# A nanobody against a SnoaL-like protein

The target is a SnoaL-like domain-containing protein from Rhodococcus, possibly just one domain of it. The site spans two helices, the loop between them and a neighboring strand.

Target sequence: MAIEKLREMFSVVVVSKNADAVPRSYHPQFELFTNGTTRTYAEFERGHRTVHATDNTCEIEYDEQAWVQSPTCITGRMRITTTRPEDKPTRIEVMFIPNFVDGLMHRFWELTWPNWSQLSAVYKFGDA

Starting nanobody: QVQLVESGGGLVQAGGSLRLSCAASGRTSSIHAMGWFRQAQGKEREFVATIYSILRYPYYTNSVKGRFTISRDDATNTVYLQMNSLKPEDTAIYYCAALVGNIDVNPRLAERYDYWGQGTQVTVSS

Modelled complex:
């Protein structure tokens, strides 16, 4: 149930590009930790809204063998493929750890390959 | 296996309302999302709305946002599409669809849905 809820959240927010779903799924004190950089809820929401206004597409593939789940924690590995119109797809591997408080995403730790900051062709959530 | 049966289509004047229903039966616990697509004569099938099983968050194509509401009743495994302020361009066969396999795909793409109903005609006059 918890893994399926997480997959739905990413399907809605990332794949369907529905930024209006962020307040329903993410804690107001949410923080995102990517490769040593921290983003606040406001920066996260703004980044998603910016990407969602574009014609870019996103698809997610999960490593079904990499899920680890306990009563309080989930971890996993996924690959995100993003495509700008008229450009080659960009593929990013993500190792991630979500944390939930009151059913809302409270913290999300991720390590990515390649590093998000080194990918000029990949739209970054919350970056200027 | 999943079976989907639509109902509620019909003829209505512009500005009117209709409520479509899609009753799901069979292995309904495996359904991750249910949605509506439509196909006007001579056109490709297009996405209308979808609702996810767990979060229940609805998503709409821009041309119907604010006019159509998708909802779900778990007790009856039925998804509804309330269509208000109908326009002649809403005239189409409306298909219910269920996503069972991979929830990680783009739900706006018809080819990603595993099960389909037979469709119900909606005709909006003048």
């Amino acid at each position: 149930m918890a893994i399926e809820k997480l997959r739905e959240m990413f399907s809605v927010v990332v794949v369907s590009k529905n930024a209006d779903a962020v307040p329903r799924s993410y804690h107001p004190q949410f923080e995102l930790f990517t490769n040593g950089t921290t983003r606040t809820y406001a920066e996260f929401e703004r980044g998603h809204r910016t990407v969602h206004a574009t014609d870019n597409t996103c698809e997610i593939e999960y490593d079904e063998q990499a899920w680890v789940q306990s009563p309080t924690c989930i971890t996993g590995r996924m690959r995100i493929t993003t495509t700008r119109p008229e450009d080659k797809p960009t593929r990013i591997e993500v190792m991630f750890i979500p944390n939930f408080v009151d059913g809302l995403m409270h913290r999300f730790w991720e390590l990515t390959w390649p590093n998000w900051s080194q990918l000029s062709a990949v739209y970054k959530f919350g970056d200027a | 296996q999943v079976q989907l049966v639509e109902s509620g289509g019909g003829l209505v004047q512009a500005g009117g309302s209709l409520r479509l229903s899609c009753a799901a039966s069979g292995r309904t616990s495996s359904i991750h999302a249910m949605g509506w697509f439509r196909q006007a004569q001579g056109k490709e099938r297009e996405f209308v709305a979808t609702i996810y099983s767990i979060l229940r968050y609805p998503y709409y194509t821009n041309s119907v946002k604010g006019r159509f509401t998708i909802s779900r009743d778990d007790a009856t495994n039925t998804v509804y599409l309330q269509m208000n302020s109908l326009k002649p361009e809403d005239t189409a066969i409306y298909y219910c669809a269920a996503l069972v396999g991979n929830i990680d795909v783009n739900p706006r793409l018809a080819e990603r849905y595993d099960y389909w109903g037979q469709g119900t005609q909606v005709t909006v006059s003048s």

All structures and binding effects here are computed, and none has been tested experimentally. Numbering runs sequentially along each chain, not by an antibody scheme. Replacements are always in the nanobody, and each mutant is built on and compared with the best design so far.

## Around the target's loop

P58 in CDR2 grazes target N18 and R24, and N106 in CDR3 grazes target V15. What do P58W and N106L do?

Prediction: A loss. The mutant has no reliable pose, so contacts cannot explain it.

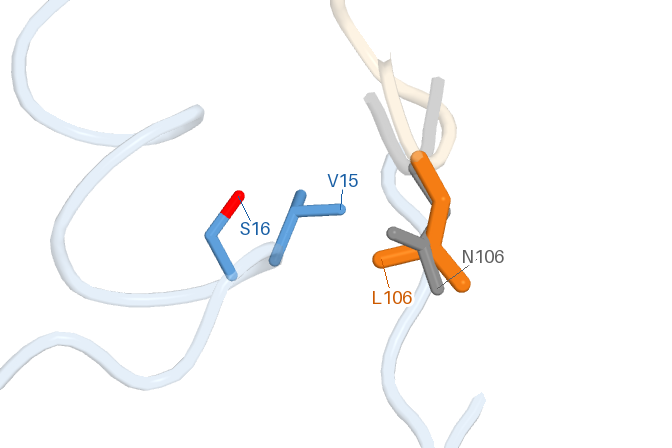
N106L near target V15 and S16, with the old side chain gray, the new one orange and target residues blue. Only one of the repeated predictions is pictured each time, with dashes for its possible hydrogen bonds; some don't hold up in repeat predictions, and the text doesn't count them.

Y59 rests against target N18, beside the lightly touching P58. How does P58E with Y59N fare?

Prediction: A large gain, and both are kept. N59 hydrogen-bonds to target S16 and N18, and the E58 backbone bonds to N18. Unlike proline, glutamate has a backbone NH to donate. This polar loop seems to suit hydrogen-bonding partners, though neither replacement is tested alone.

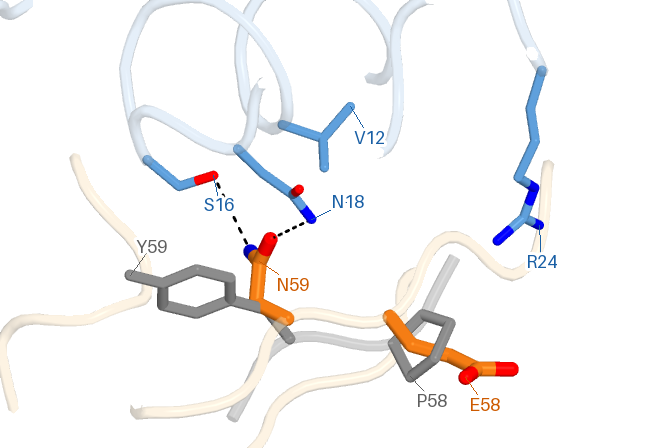
Y59N and P58E with target V12, S16, N18 and R24.

N59 holds those two bonds, while N106 now lies against target V15 and bonds to its backbone. What follows from N59Y and N106D?

Prediction: This pair brings a loss. Y59 reaches the target's S16 backbone but gives up N18, and D106 only brushes V15. The missing amide bonds probably matter.

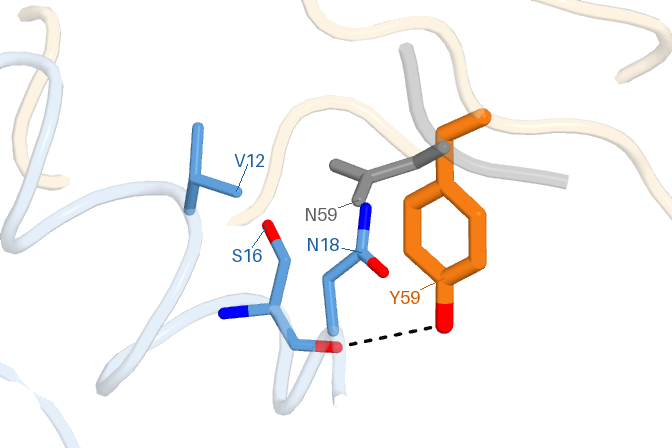
N59Y with target V12, S16 and N18.

With the same asparagines bonding to target S16, N18 and V15, what about N59T and N106I?

Prediction: Another loss. T59 scarcely reaches target N18, and I106 touches V15 without a hydrogen bond. Branched side chains apparently cannot stand in for this pair of amides.

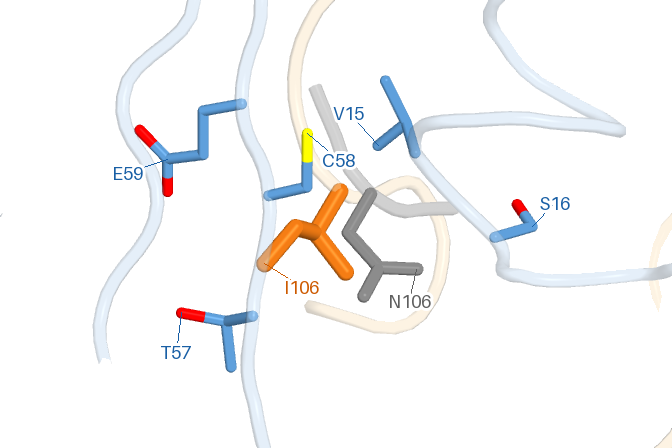
N106I with target V15, S16, T57, C58 and E59.

## Along the first helix

Y52 lies across target E8, S11 and V12 and hydrogen-bonds to S11, while S53 brushes E8. What is the effect of Y52F and S53N?

Prediction: The result is a loss. F52 keeps the packing but lacks the hydroxyl needed for the bonds, and N53 stays marginal. That hydroxyl is the likelier cause.

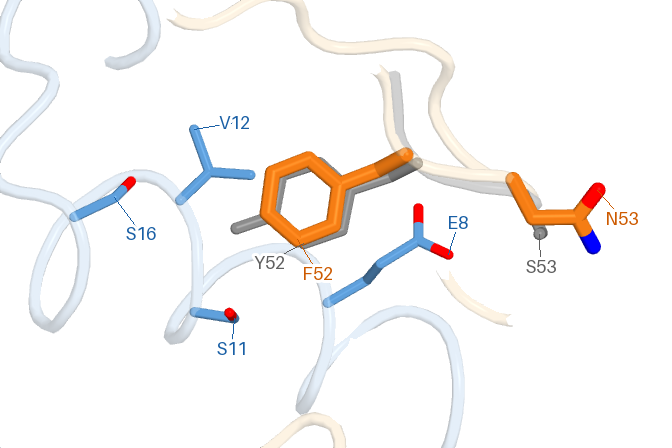
Y52F and S53N with target E8, S11, V12 and S16.

I54 touches target M1, E4 and E8 and bonds to E8 through its backbone. S53 grazes E8, and R56 grazes E8 and R24. How do S53R, I54Y and R56D compare?

Prediction: A large loss, with no dependable pose. A ring at 54 may fit poorly against the helix, but the three effects cannot be separated.

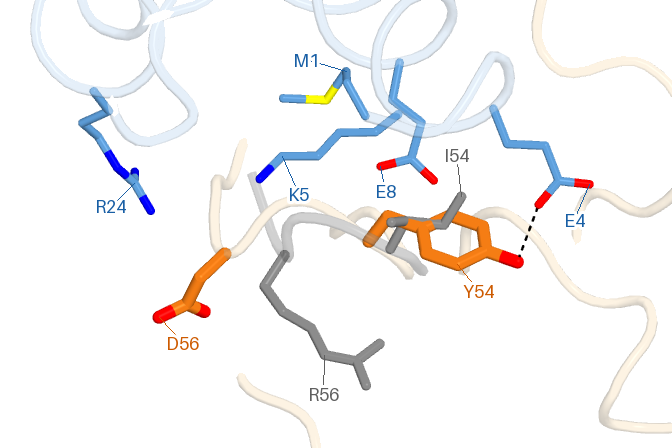
I54Y and R56D with target M1, E4, K5, E8 and R24.

Y52 and I54 sit on the first helix, and Y57 covers target V12, A21, R24 and S25, bonding to S25. What happens with Y52F, I54F and Y57L?

Prediction: The loss is large, and the pose is uncertain. Two bonding hydroxyls disappear while position 54 again receives a ring, and any of these could contribute.

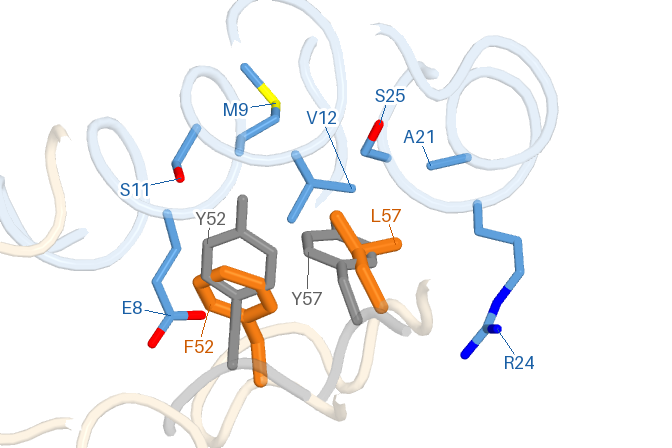
Y57L and Y52F with target E8, M9, S11, V12, A21, R24 and S25.

D104 forms a salt bridge with target R7 and touches Y62, but lies near the like-charged E64. S53 still skims E8. Where do S53N and D104Y lead?

Prediction: To a large loss, without a trustworthy pose. Tyrosine may be too bulky for the space between helix and strand.

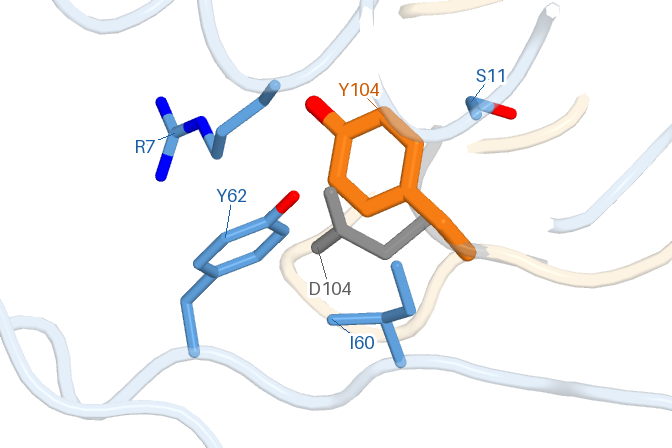
D104Y with target R7, S11, I60 and Y62.

I54 contacts target M1, E4 and E8, whereas R56 hardly meets E8 and R24. What comes of I54L and R56G?

Prediction: A gain, and both carry forward. L54 lies against target E4 and K5 and keeps the backbone bond to E8, while G56 remains peripheral. The binder's Y57 now reaches E8 too. Leucine may fit the helix better, or glycine may ease the turn of CDR2.

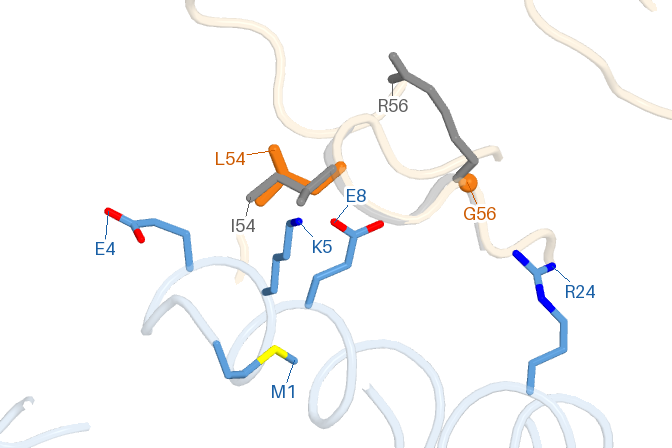
I54L and R56G with target M1, E4, K5, E8 and R24.

Y52 now bonds to target V12 as well as S11, and the I103 backbone bonds to S11. What do Y52H and I103V change?

Prediction: They produce a large loss and leave no clear pose. Histidine may be too short to reproduce tyrosine's bonds, though valine could share the blame.

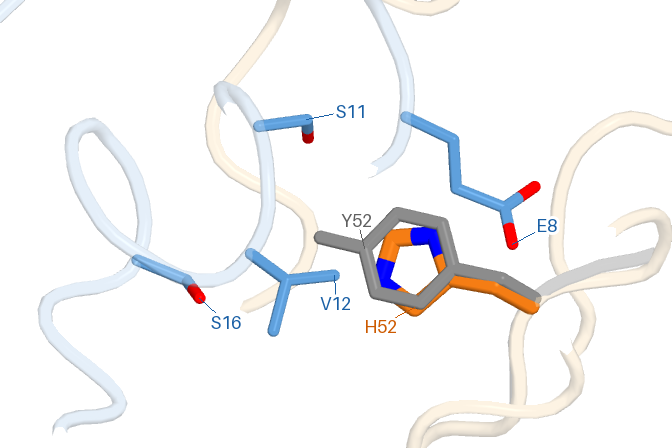
Y52H with target E8, S11, V12 and S16.

L54 rests on target E4 and K5, and R108 bonds to the backbone of target S16. How does L54D with R108L perform?

Prediction: A large loss results. D54 keeps its backbone bond but gives up the packing and puts a negative charge beside target E8. L108 cannot bond to S16 as arginine did. Repulsion and lost contacts probably add up.

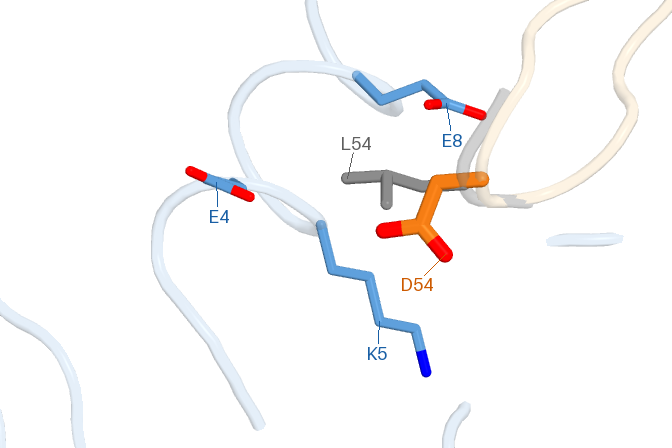
L54D with target E4, K5 and E8.

Y57 spans target E8, M9, V12, A21 and R24 and bonds to S25, while S53 only skims E8. What about S53I and Y57S?

Prediction: Here the loss is large. S57 retains only target V12, I53 finds no lasting partner, and the binder's L54 loses its bond to E8. Serine likely leaves empty the space the ring filled between the helices.

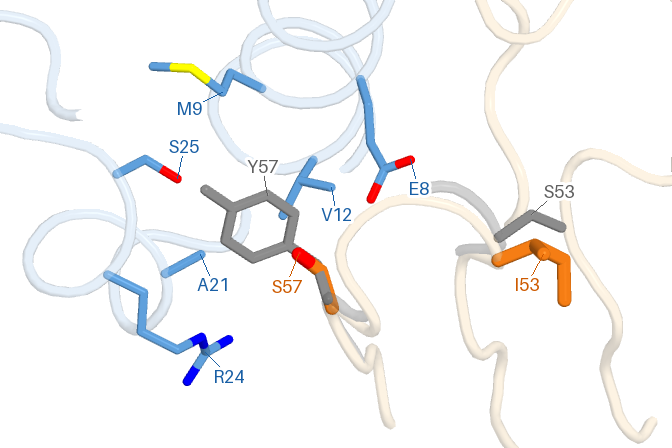
Y57S and S53I with target E8, M9, V12, A21, R24 and S25.

## Across the helix and strand

S53 grazes target E8, the E58 backbone bonds to target N18, and D104 pairs with target R7 and touches Y62. What do S53R, E58T and D104G do together?

Prediction: They give a gain, and all three are kept. R53 forms a salt bridge with target E4, while T58 only brushes N18. G104 gives up the R7 bridge for a backbone-to-backbone bond with target I60, and the binder's N102 and N106 also bond to the strand. Y52 shifts its bonding to target S16.

Glycine plausibly lets CDR3 approach the strand, although credit cannot be divided. S53R also appeared in an earlier large loss, so its companions evidently matter.

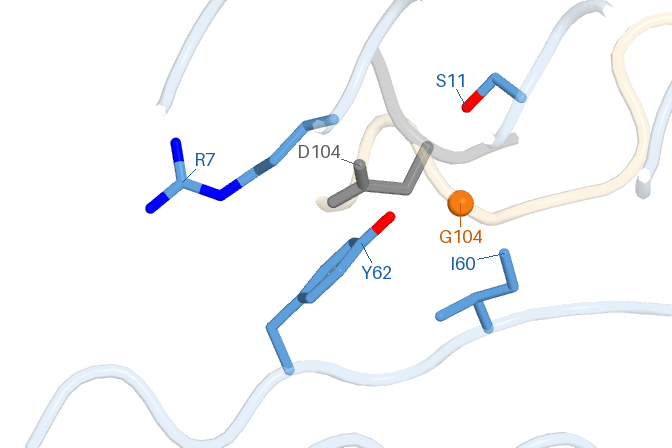
D104G with target R7, S11, I60 and Y62.

N59 bonds to target S16, I103 now lies on target R7 and E8 while bonding to S11, and R112 pairs with target E59. How do N59Y, I103S and R112K fare?

Prediction: A large loss. K112 preserves the salt bridge, but Y59 has no stable contact and S103 keeps only its backbone bond. The R53 bridge also disappears. The changes at 59 and 103 seem the likelier causes.

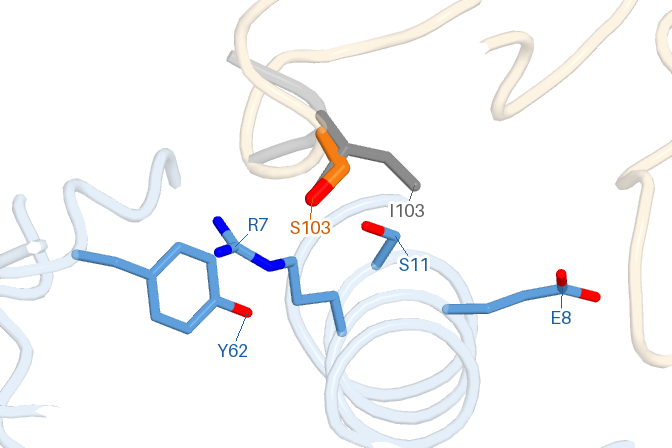
I103S with target R7, E8, S11 and Y62.

L54 touches target E4 and K5, T58 brushes target N18, and L109 brushes target E59. What follows from L54R, T58I and L109M?

Prediction: The mutant shows a loss. R54 retains leucine's contacts, I58 adds a backbone bond to target N18, and M109 stays marginal. However, R53 loses target E4 and Y52 loses target S16. Adjacent arginines may interfere with each other, but the cause is unclear.

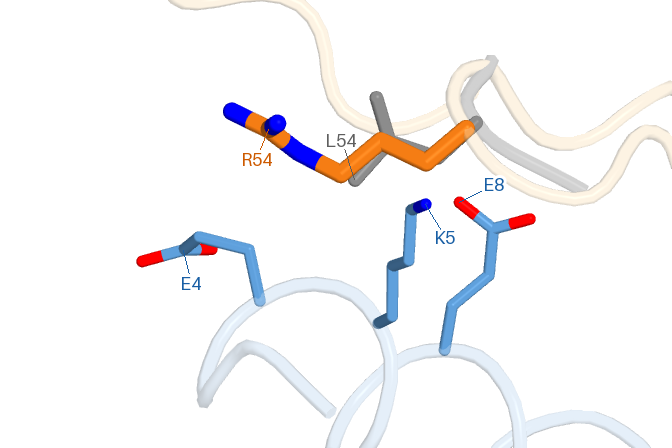
L54R with target E4, K5 and E8.

R53 pairs with target E4, and I103 covers target R7 and E8. What is the effect of R53P and I103V?

Prediction: It is a large loss. P53 cannot form the salt bridge and may distort CDR2. V103 keeps its bond to target S11 but trades E8 for Y62, and N102 loses its bond to target I60, suggesting that CDR3 shifts.

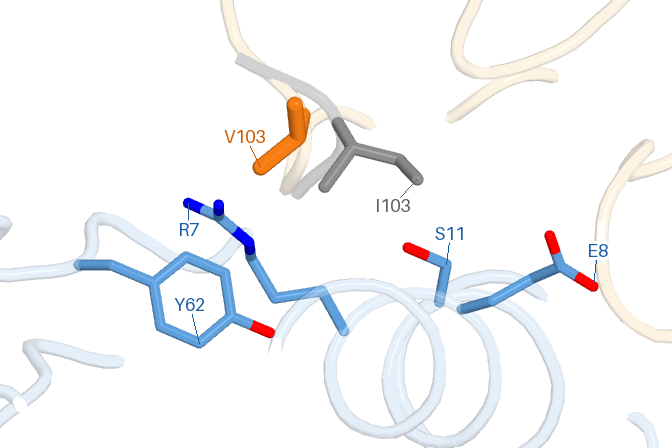
I103V with target R7, E8, S11 and Y62.

L55 lies over target K5, E8 and M9, and I103 combines packing with a backbone bond to target S11. What happens with L55I and I103W?

Prediction: A large loss follows. I55 retains only target E8. W103 spreads over target E4, R7, E8 and Y62, but its S11 bond vanishes, as does the bond from N102 to target I60. The ring probably displaces the loop's backbone.

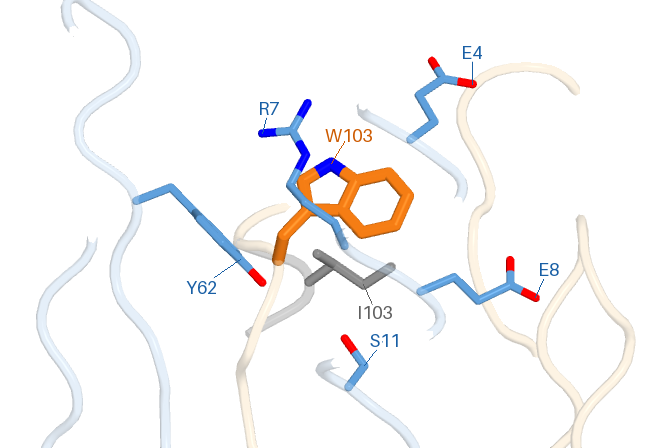
I103W with target E4, R7, E8, S11 and Y62.

## The interface as a whole

The best design carries S53R, I54L, R56G, P58T, Y59N and D104G. It shows a large predicted gain over the start, with moderate confidence in the modelled interface.

Final nanobody: QVQLVESGGGLVQAGGSLRLSCAASGRTSSIHAMGWFRQAQGKEREFVATIYRLLGYTNYTNSVKGRFTISRDDATNTVYLQMNSLKPEDTAIYYCAALVGNIGVNPRLAERYDYWGQGTQVTVSS

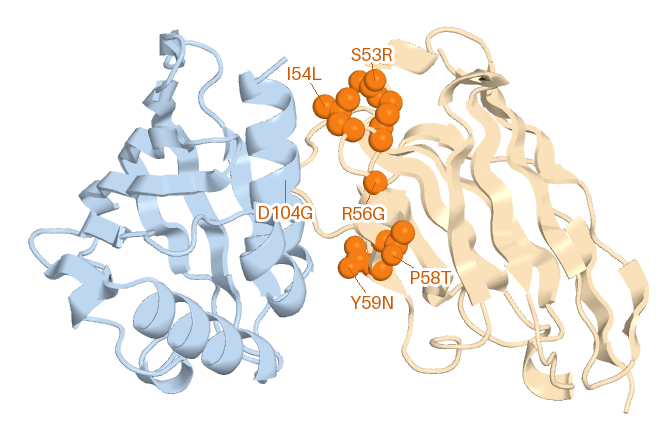
The final complex, with the target pale blue, the binder pale orange and side chains that differ from the start as orange spheres.

In CDR2, the predictions favor tyrosines that both pack and hydrogen-bond: Y52 on the first helix and Y57 between the helices. They favor leucines at 54 and 55 against the target's E4-to-M9 stretch, with backbone bonds to E8. R53 supplies a positive charge for target E4, and N59 a compact amide for target S16.

In CDR3, they favor isoleucine at 103 against the helix and glycine at 104 beside the strand. N102 and N106 bond to that strand, and R112 pairs with target E59.

Because the replacements come in groups, these preferences are inferences. The predictions argue against rings or charges at 54, bulk at 104, proline at 53, swapping either tyrosine or I103, and giving up the amides at 59 and 106.